Fitting an antibody Fv to the N-terminal domain of a glutathione S-transferase

The binder covered two neighbouring patches on the N-terminal domain of a glutathione S-transferase from Pseudomonadota. One ran from a strand through a loop into a short helix, mixing charged and aromatic side chains. The other lay where a later helix gives way to a loop. All structures and effects described here come from a structural model and are likely, but unverified, predictions.

Target sequence: MRLIGMLDSPYVRRVAISLKAMGIPFTHEPVSVFRHYDIFAAINPVVKAPTLVAADGTVLMDSTLILDHVERLVPQESRLTPADLHEHARAQRIVGLALVACEKAVQIVYELNLRPVEKQHQPWIDRNRPLRAVALFCRGRR

Starting Fv: VH: DVQLQESGPSLVKPSQTLSLTCSVTGDSSKNFLWSWIRKFPGNRLEYMGYVMLGGNTNYNPSLKSRISITRDTSKNQYYLDLNSVTTEDTATYYCANSSLEYWGQGTLVTVSA VL: DIVLTQSPATLSVTPGNSVSLSCRASQSVDIAVHWYQQKSHESPRLLIKFASRSASGIPSRFSGSGSGTDFTLSINSVETEDFGMYFCQQDDSDPLTFGGGTKLEIK

Modelled complex:
């Protein structure tokens, strides 16, 4: 099982930490979507981190879909999500809030890193800036 | 494939600013940042930093506020400025693509009075 | 900064023999180590990426192995055009760093 992507992504860290917490063995390949585009595209043409290559070669993406799949590989006592329906709903709400904050920060990073300054949409950047501070925590700033 | 070429003066006096240009030709559509690297006498390589297409930079802390890397994406050119140079900045300067697979030929810059 | 220590500093070999070059990182860099060759008056040439993947157009006599902190570049049946400097480089963490190099020379 191979986890593809840089740990500076909160979504890659989410998958890595979750796999370790569930005791699932994996290798991590720190392939950057920016520095190593060609290598990443050869693994997953969509070029989206995290990417998980399952033991049978199936290529999975999106951290939530990846984690939904891999939890099915372990017994209930080893799973990270609660079995109780009400506790599960509460946990999912917290995860959803964290993922929204991470998504907003990623969109700001894309605008600042890839779009030329003269074409950047400043009002959109300013509207999303408060959520960027939360996303820095999601990145696991050393 | 991309081709890179460094250009600029080969001699700079101490305390002045070293300024170099990296000109990029070929298919650069898979490259999202461009780097500067230097090689000192004695074969020591130092990664200096990069600039993203959007203008964000990341600099080696060893160069602190002396370094500035900028770009003109319409010309596909990337610029290195190193302020307040000393003789210890004498090196061969290279630019390189995102993955450090393609390098320019390098330009020797000597800092001497 | 991650320090990459290459050994030996100089390696003398008779053409036709095989050699191994070592690179050790001061902390784990997973597989984010790349190997370059630099001959006199030339730019660095990428040989191996991600510890073990051959770059395009690199002869099969070059191979790499390792993960974590210990990495090896192997050259089977060294040819006369292989003499020069060899550098390892990591891009797991900023700033990117290079090893001090190994000089491969004729015995």

Residues are numbered sequentially along each chain, and binder residues are marked heavy-chain or light-chain. The light chain lay along target H28 to I39, the heavy chain reached target F34, Y37 and L112 to L114, and both met target R35. Each candidate was made from the best design so far, called the template, and compared with it.

The first candidate carried heavy-chain N56T in CDR-H2, where the asparagine rested against target L112 and hydrogen-bonded to N113. Predicted binding was about the same, and the template stood. Threonine kept the hydrogen bond but left L112, and light-chain D30 lost its bond to target H28. A small polar side chain seemed sufficient here.

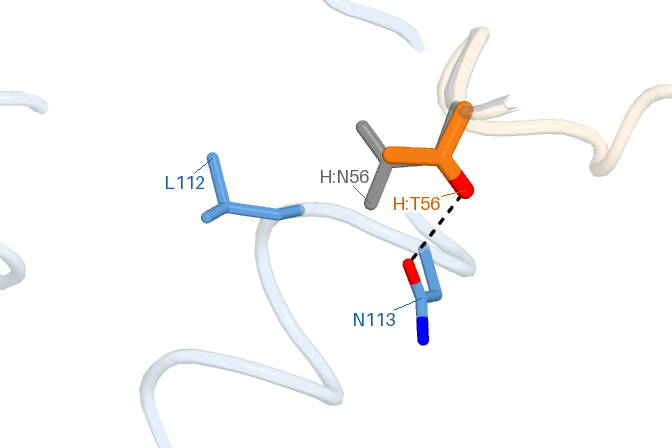
Heavy-chain N56T beside target L112 and N113, with the old side chain gray, the new one orange and target residues blue. Each close-up shows one of several predicted models, with close polar atoms joined by dashes; a bond that most other predictions lack is treated as absent in the text.

Heavy-chain G54N added a side chain to a glycine whose backbone hydrogen-bonded to that of target N113. The candidate was predicted to bind about as well, and the change was set aside. Asparagine bonded to the target backbone from N113 to R115 and reached P116 and V117. However, heavy-chain L53 lost its bond to N113 and heavy-chain F32 left L114, so gains and losses may have cancelled.

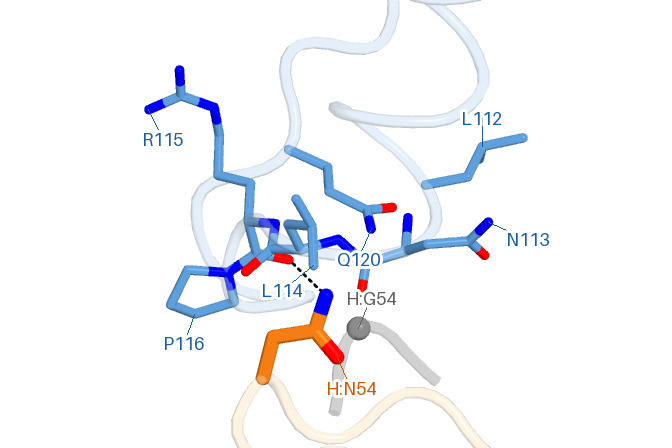
Heavy-chain G54N with target L112 to P116 and Q120.

Heavy-chain M52W, in the same loop, replaced a methionine lying against target F34 and N113. This candidate was predicted to bind more tightly and became the template. Tryptophan kept both neighbours and also reached L114, although heavy-chain Y50 slipped away from target R35. The broad indole ring probably bridged the nonpolar surfaces of F34 and L114 better than methionine could.

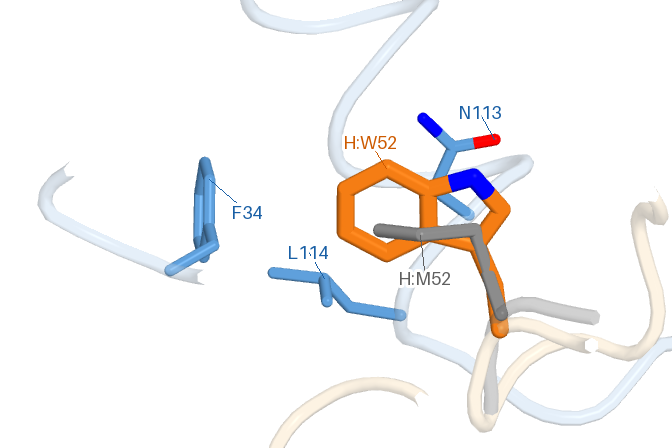
Heavy-chain M52W with target F34, N113 and L114.

In CDR-L1, light-chain I31E altered an isoleucine that touched target E29 and P30. The result was a poorer predicted binder and was discarded. Glutamate lost those contacts and placed its negative charge close to that of E29. Repulsion probably contributed, outweighing a new hydrogen bond from heavy-chain Y47 to target R35.

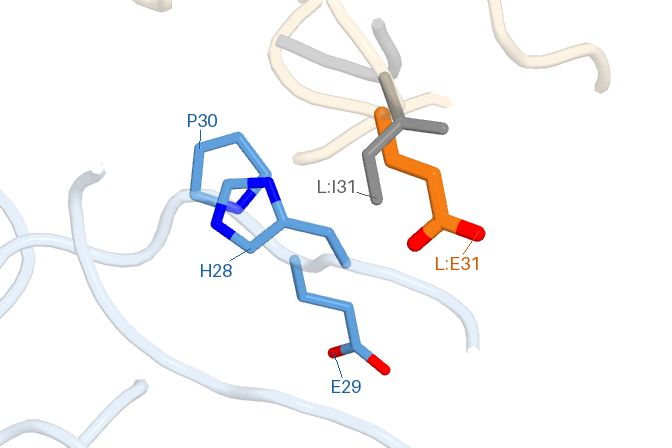
Light-chain I31E with target H28, E29 and P30.

Light-chain F50W enlarged a CDR-L2 ring nestled among target P30, V31, H36 and I39. The candidate was predicted to bind far more weakly and was dropped. The model could not place it on the target with confidence, so its contacts are unknown. Tryptophan may have been too bulky for a space that phenylalanine already filled.

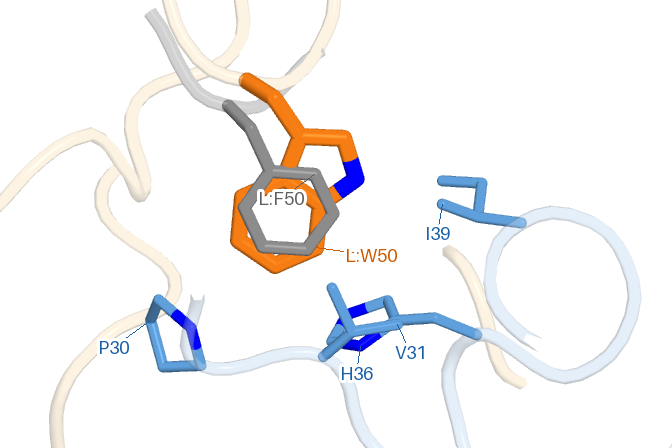
Light-chain F50W with target P30, V31, H36 and I39.

Heavy-chain W52Y exchanged the tryptophan spanning target F34, N113 and L114 for another aromatic residue. Predicted binding weakened, and tryptophan stayed. Tyrosine touched F34 and N113 but, like methionine, missed L114. This suggested that the reach of the ring mattered as well as its aromatic character.

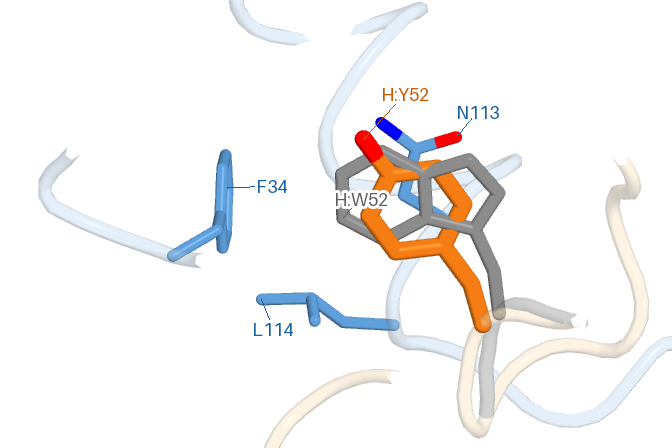
Heavy-chain W52Y with target F34, N113 and L114.

In CDR-H3, heavy-chain L100F replaced a leucine that only grazed target R35. This was a poorer predicted binder, so leucine was retained. Phenylalanine found no lasting contact with the target, and heavy-chain S98 lost a backbone hydrogen bond to R35. The larger ring may have disturbed the loop while offering nothing in return.

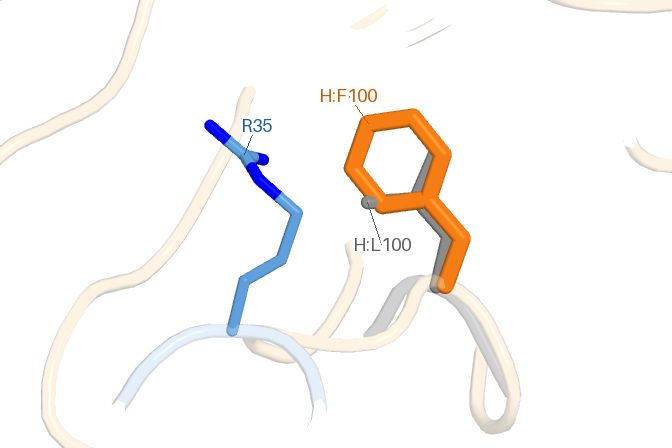
Heavy-chain L100F near target R35.

Light-chain D30E lengthened a CDR-L1 aspartate that hydrogen-bonded to target H28 and touched P30. The candidate was a better predicted binder and took over as the template. Glutamate kept the H28 bond and gave up P30, while light-chain D94 regained the salt bridge to target R35 seen in the starting design. The longer side chain may have let the light chain settle more comfortably, though the local contacts do not explain the gain.

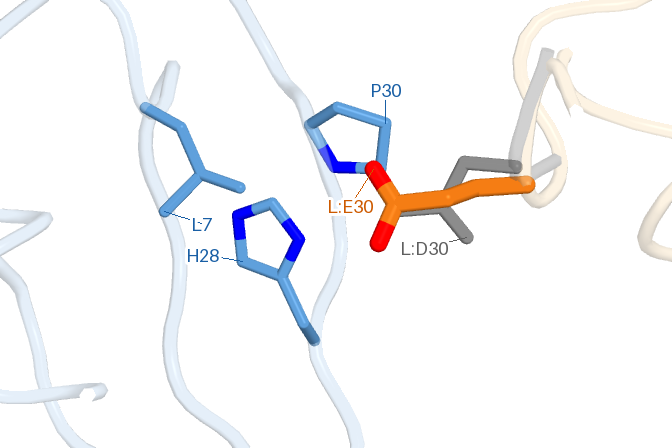
Light-chain D30E with target L7, H28 and P30.

Heavy-chain W52K put a flexible, positive side chain in place of the ring against target F34, N113 and L114. Predicted binding fell sharply, and the template was kept. Lysine touched only N113, and contacts with target P30 shifted across the light chain. Although heavy-chain L53 moved against L114, losing the ring and bringing a charge to a nonpolar patch probably cost much more.

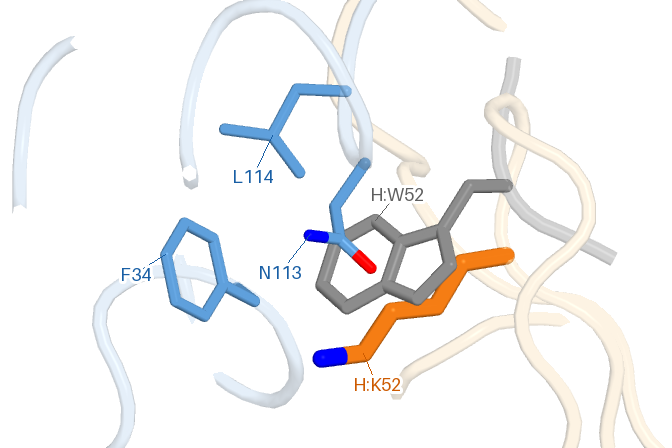
Heavy-chain W52K with target F34, N113 and L114.

In CDR-L3, light-chain D92E extended an aspartate that had no lasting target contact. The candidate was neither a better nor a poorer predicted binder and was not adopted. Glutamate merely brushed target M6 and P30, while light-chain D91 came against target R35 and light-chain D94 lost its salt bridge. A longer acid apparently had little to offer these nonpolar neighbours.

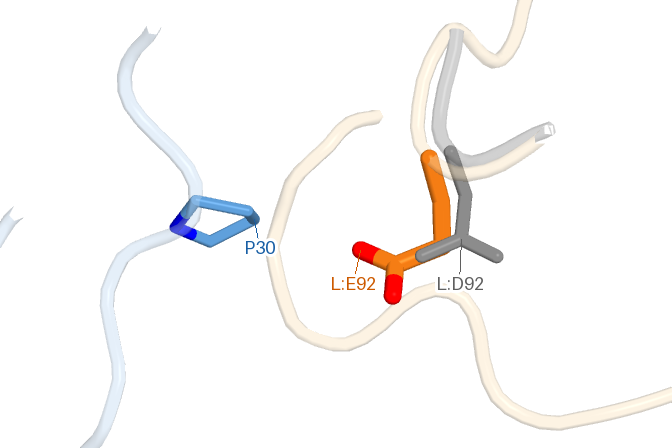
Light-chain D92E near target P30.

Heavy-chain S99I changed a CDR-H3 serine whose backbone hydrogen-bonded to the backbone of target R35. This candidate was predicted to bind much more weakly and was rejected. Isoleucine touched target H36, and light-chain D91 gained a salt bridge to R35, but the backbone bond was gone. The branched side chain probably kept the two backbones from approaching closely.

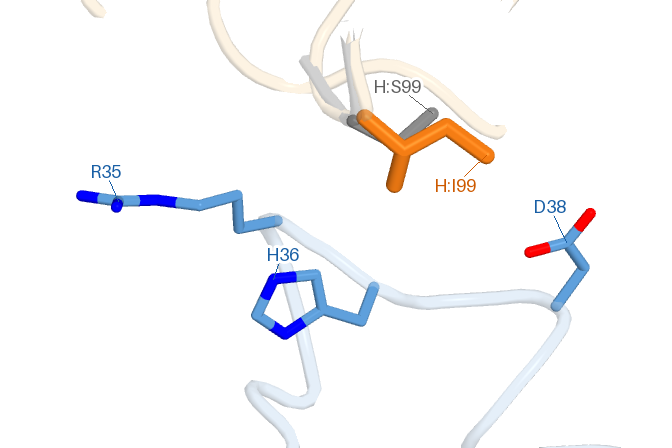
Heavy-chain S99I with target R35, H36 and D38.

Light-chain D94F replaced the CDR-L3 aspartate that formed a salt bridge with target R35. Weaker binding was predicted, and the aspartate remained. Phenylalanine made no persistent target contact. Light-chain D91 paired with R35 instead, but apparently could not make up for the loss.

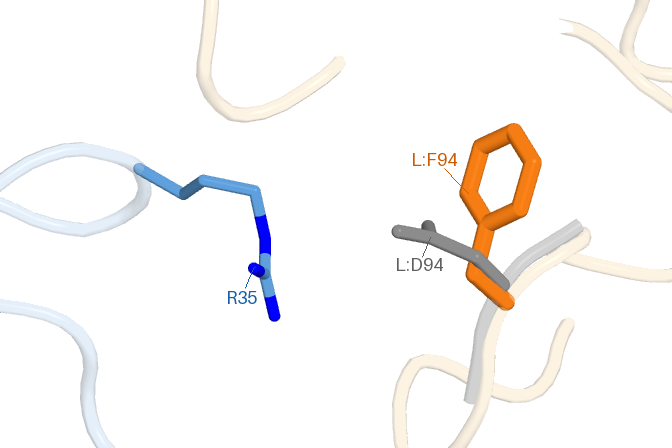
Light-chain D94F near target R35.

Heavy-chain L53P altered a CDR-H2 residue that was hydrogen-bonded to target N113, backbone to backbone. It gave a poorer predicted binder and was not carried forward. Proline touched L114 but lost the bond, and heavy-chain F32 left target Y37. Proline lacks an amide hydrogen and restricts backbone shape, either of which could have spoiled the pairing.

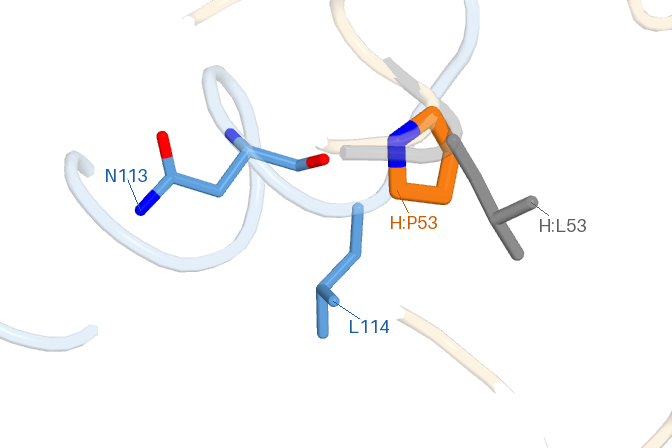
Heavy-chain L53P with target N113 and L114.

Light-chain D94R reversed the charge of the aspartate paired with target R35. The candidate was predicted to bind more weakly, leaving the template as it was. Arginine only skimmed target D8, and light-chain D91 again took up the salt bridge. Since aromatic and basic replacements both fared worse, the likeliest shared cause was the missing acid.

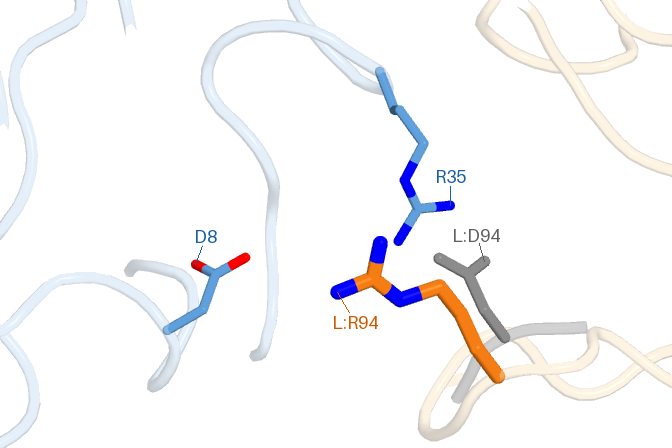
Light-chain D94R with target D8 and R35.

Light-chain D92L placed a nonpolar side chain where aspartate had no steady partner on the target. Tighter binding was predicted, and this candidate became the template. Leucine settled against target P30, and heavy-chain E101 no longer sat near the like charge of target D38. The proline ring probably suited a hydrocarbon neighbour better than either acid.

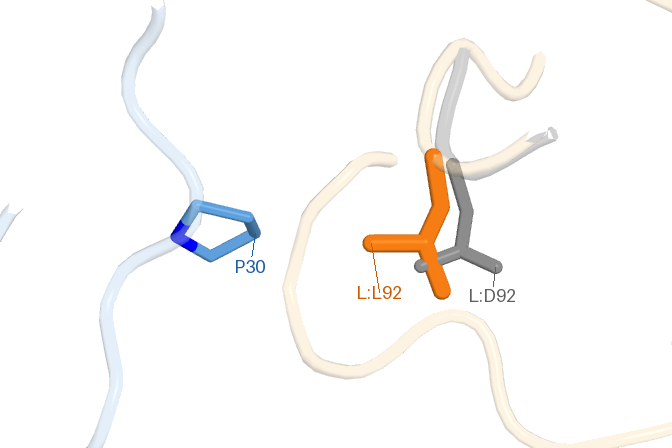
Light-chain D92L beside target P30.

Light-chain L92I moved the branch point of the side chain resting on target P30. Predicted binding was essentially unchanged, so leucine was kept. Isoleucine held the same contact, and heavy-chain L53 came against target L114. Nonpolar character seemed to count for more than exact shape.

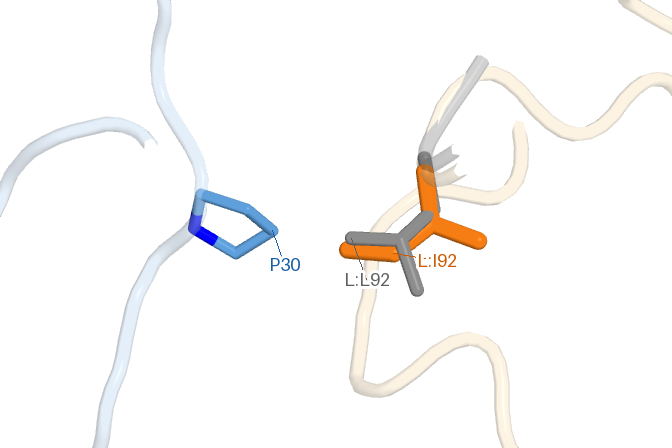
Light-chain L92I beside target P30.

The best design combined heavy-chain M52W with light-chain D30E+D92L. It was a far better predicted binder than the starting Fv, and its interface was modelled with confidence.

Final Fv: VH: DVQLQESGPSLVKPSQTLSLTCSVTGDSSKNFLWSWIRKFPGNRLEYMGYVWLGGNTNYNPSLKSRISITRDTSKNQYYLDLNSVTTEDTATYYCANSSLEYWGQGTLVTVSA VL: DIVLTQSPATLSVTPGNSVSLSCRASQSVEIAVHWYQQKSHESPRLLIKFASRSASGIPSRFSGSGSGTDFTLSINSVETEDFGMYFCQQDLSDPLTFGGGTKLEIK

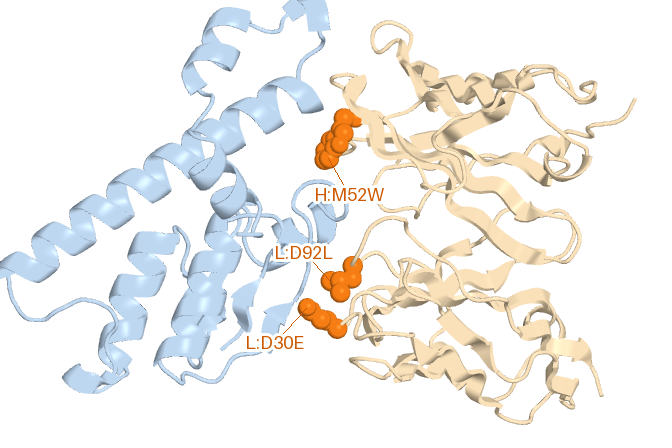
The whole final complex, with the target pale blue, the binder pale orange and side chains that differ from the start as orange spheres.

For this target, the predictions favor nonpolar side chains sized to each patch: tryptophan at heavy-chain 52 across target F34 and L114, phenylalanine at light-chain 50 among target V31, H36 and I39, and leucine or isoleucine at light-chain 92 against target P30. They favor glutamate at light-chain 30 for target H28, aspartate at light-chain 94 for target R35, and backbone hydrogen bonds from heavy-chain S99 to R35 and heavy-chain L53 to target N113. Heavy-chain 54 and 56 tolerated the small polar replacements tried. The predictions disfavor an acid at light-chain 31 beside target E29, a smaller ring or a lysine at heavy-chain 52, proline at heavy-chain 53, and extra bulk at light-chain 50 or heavy-chain 99 and 100.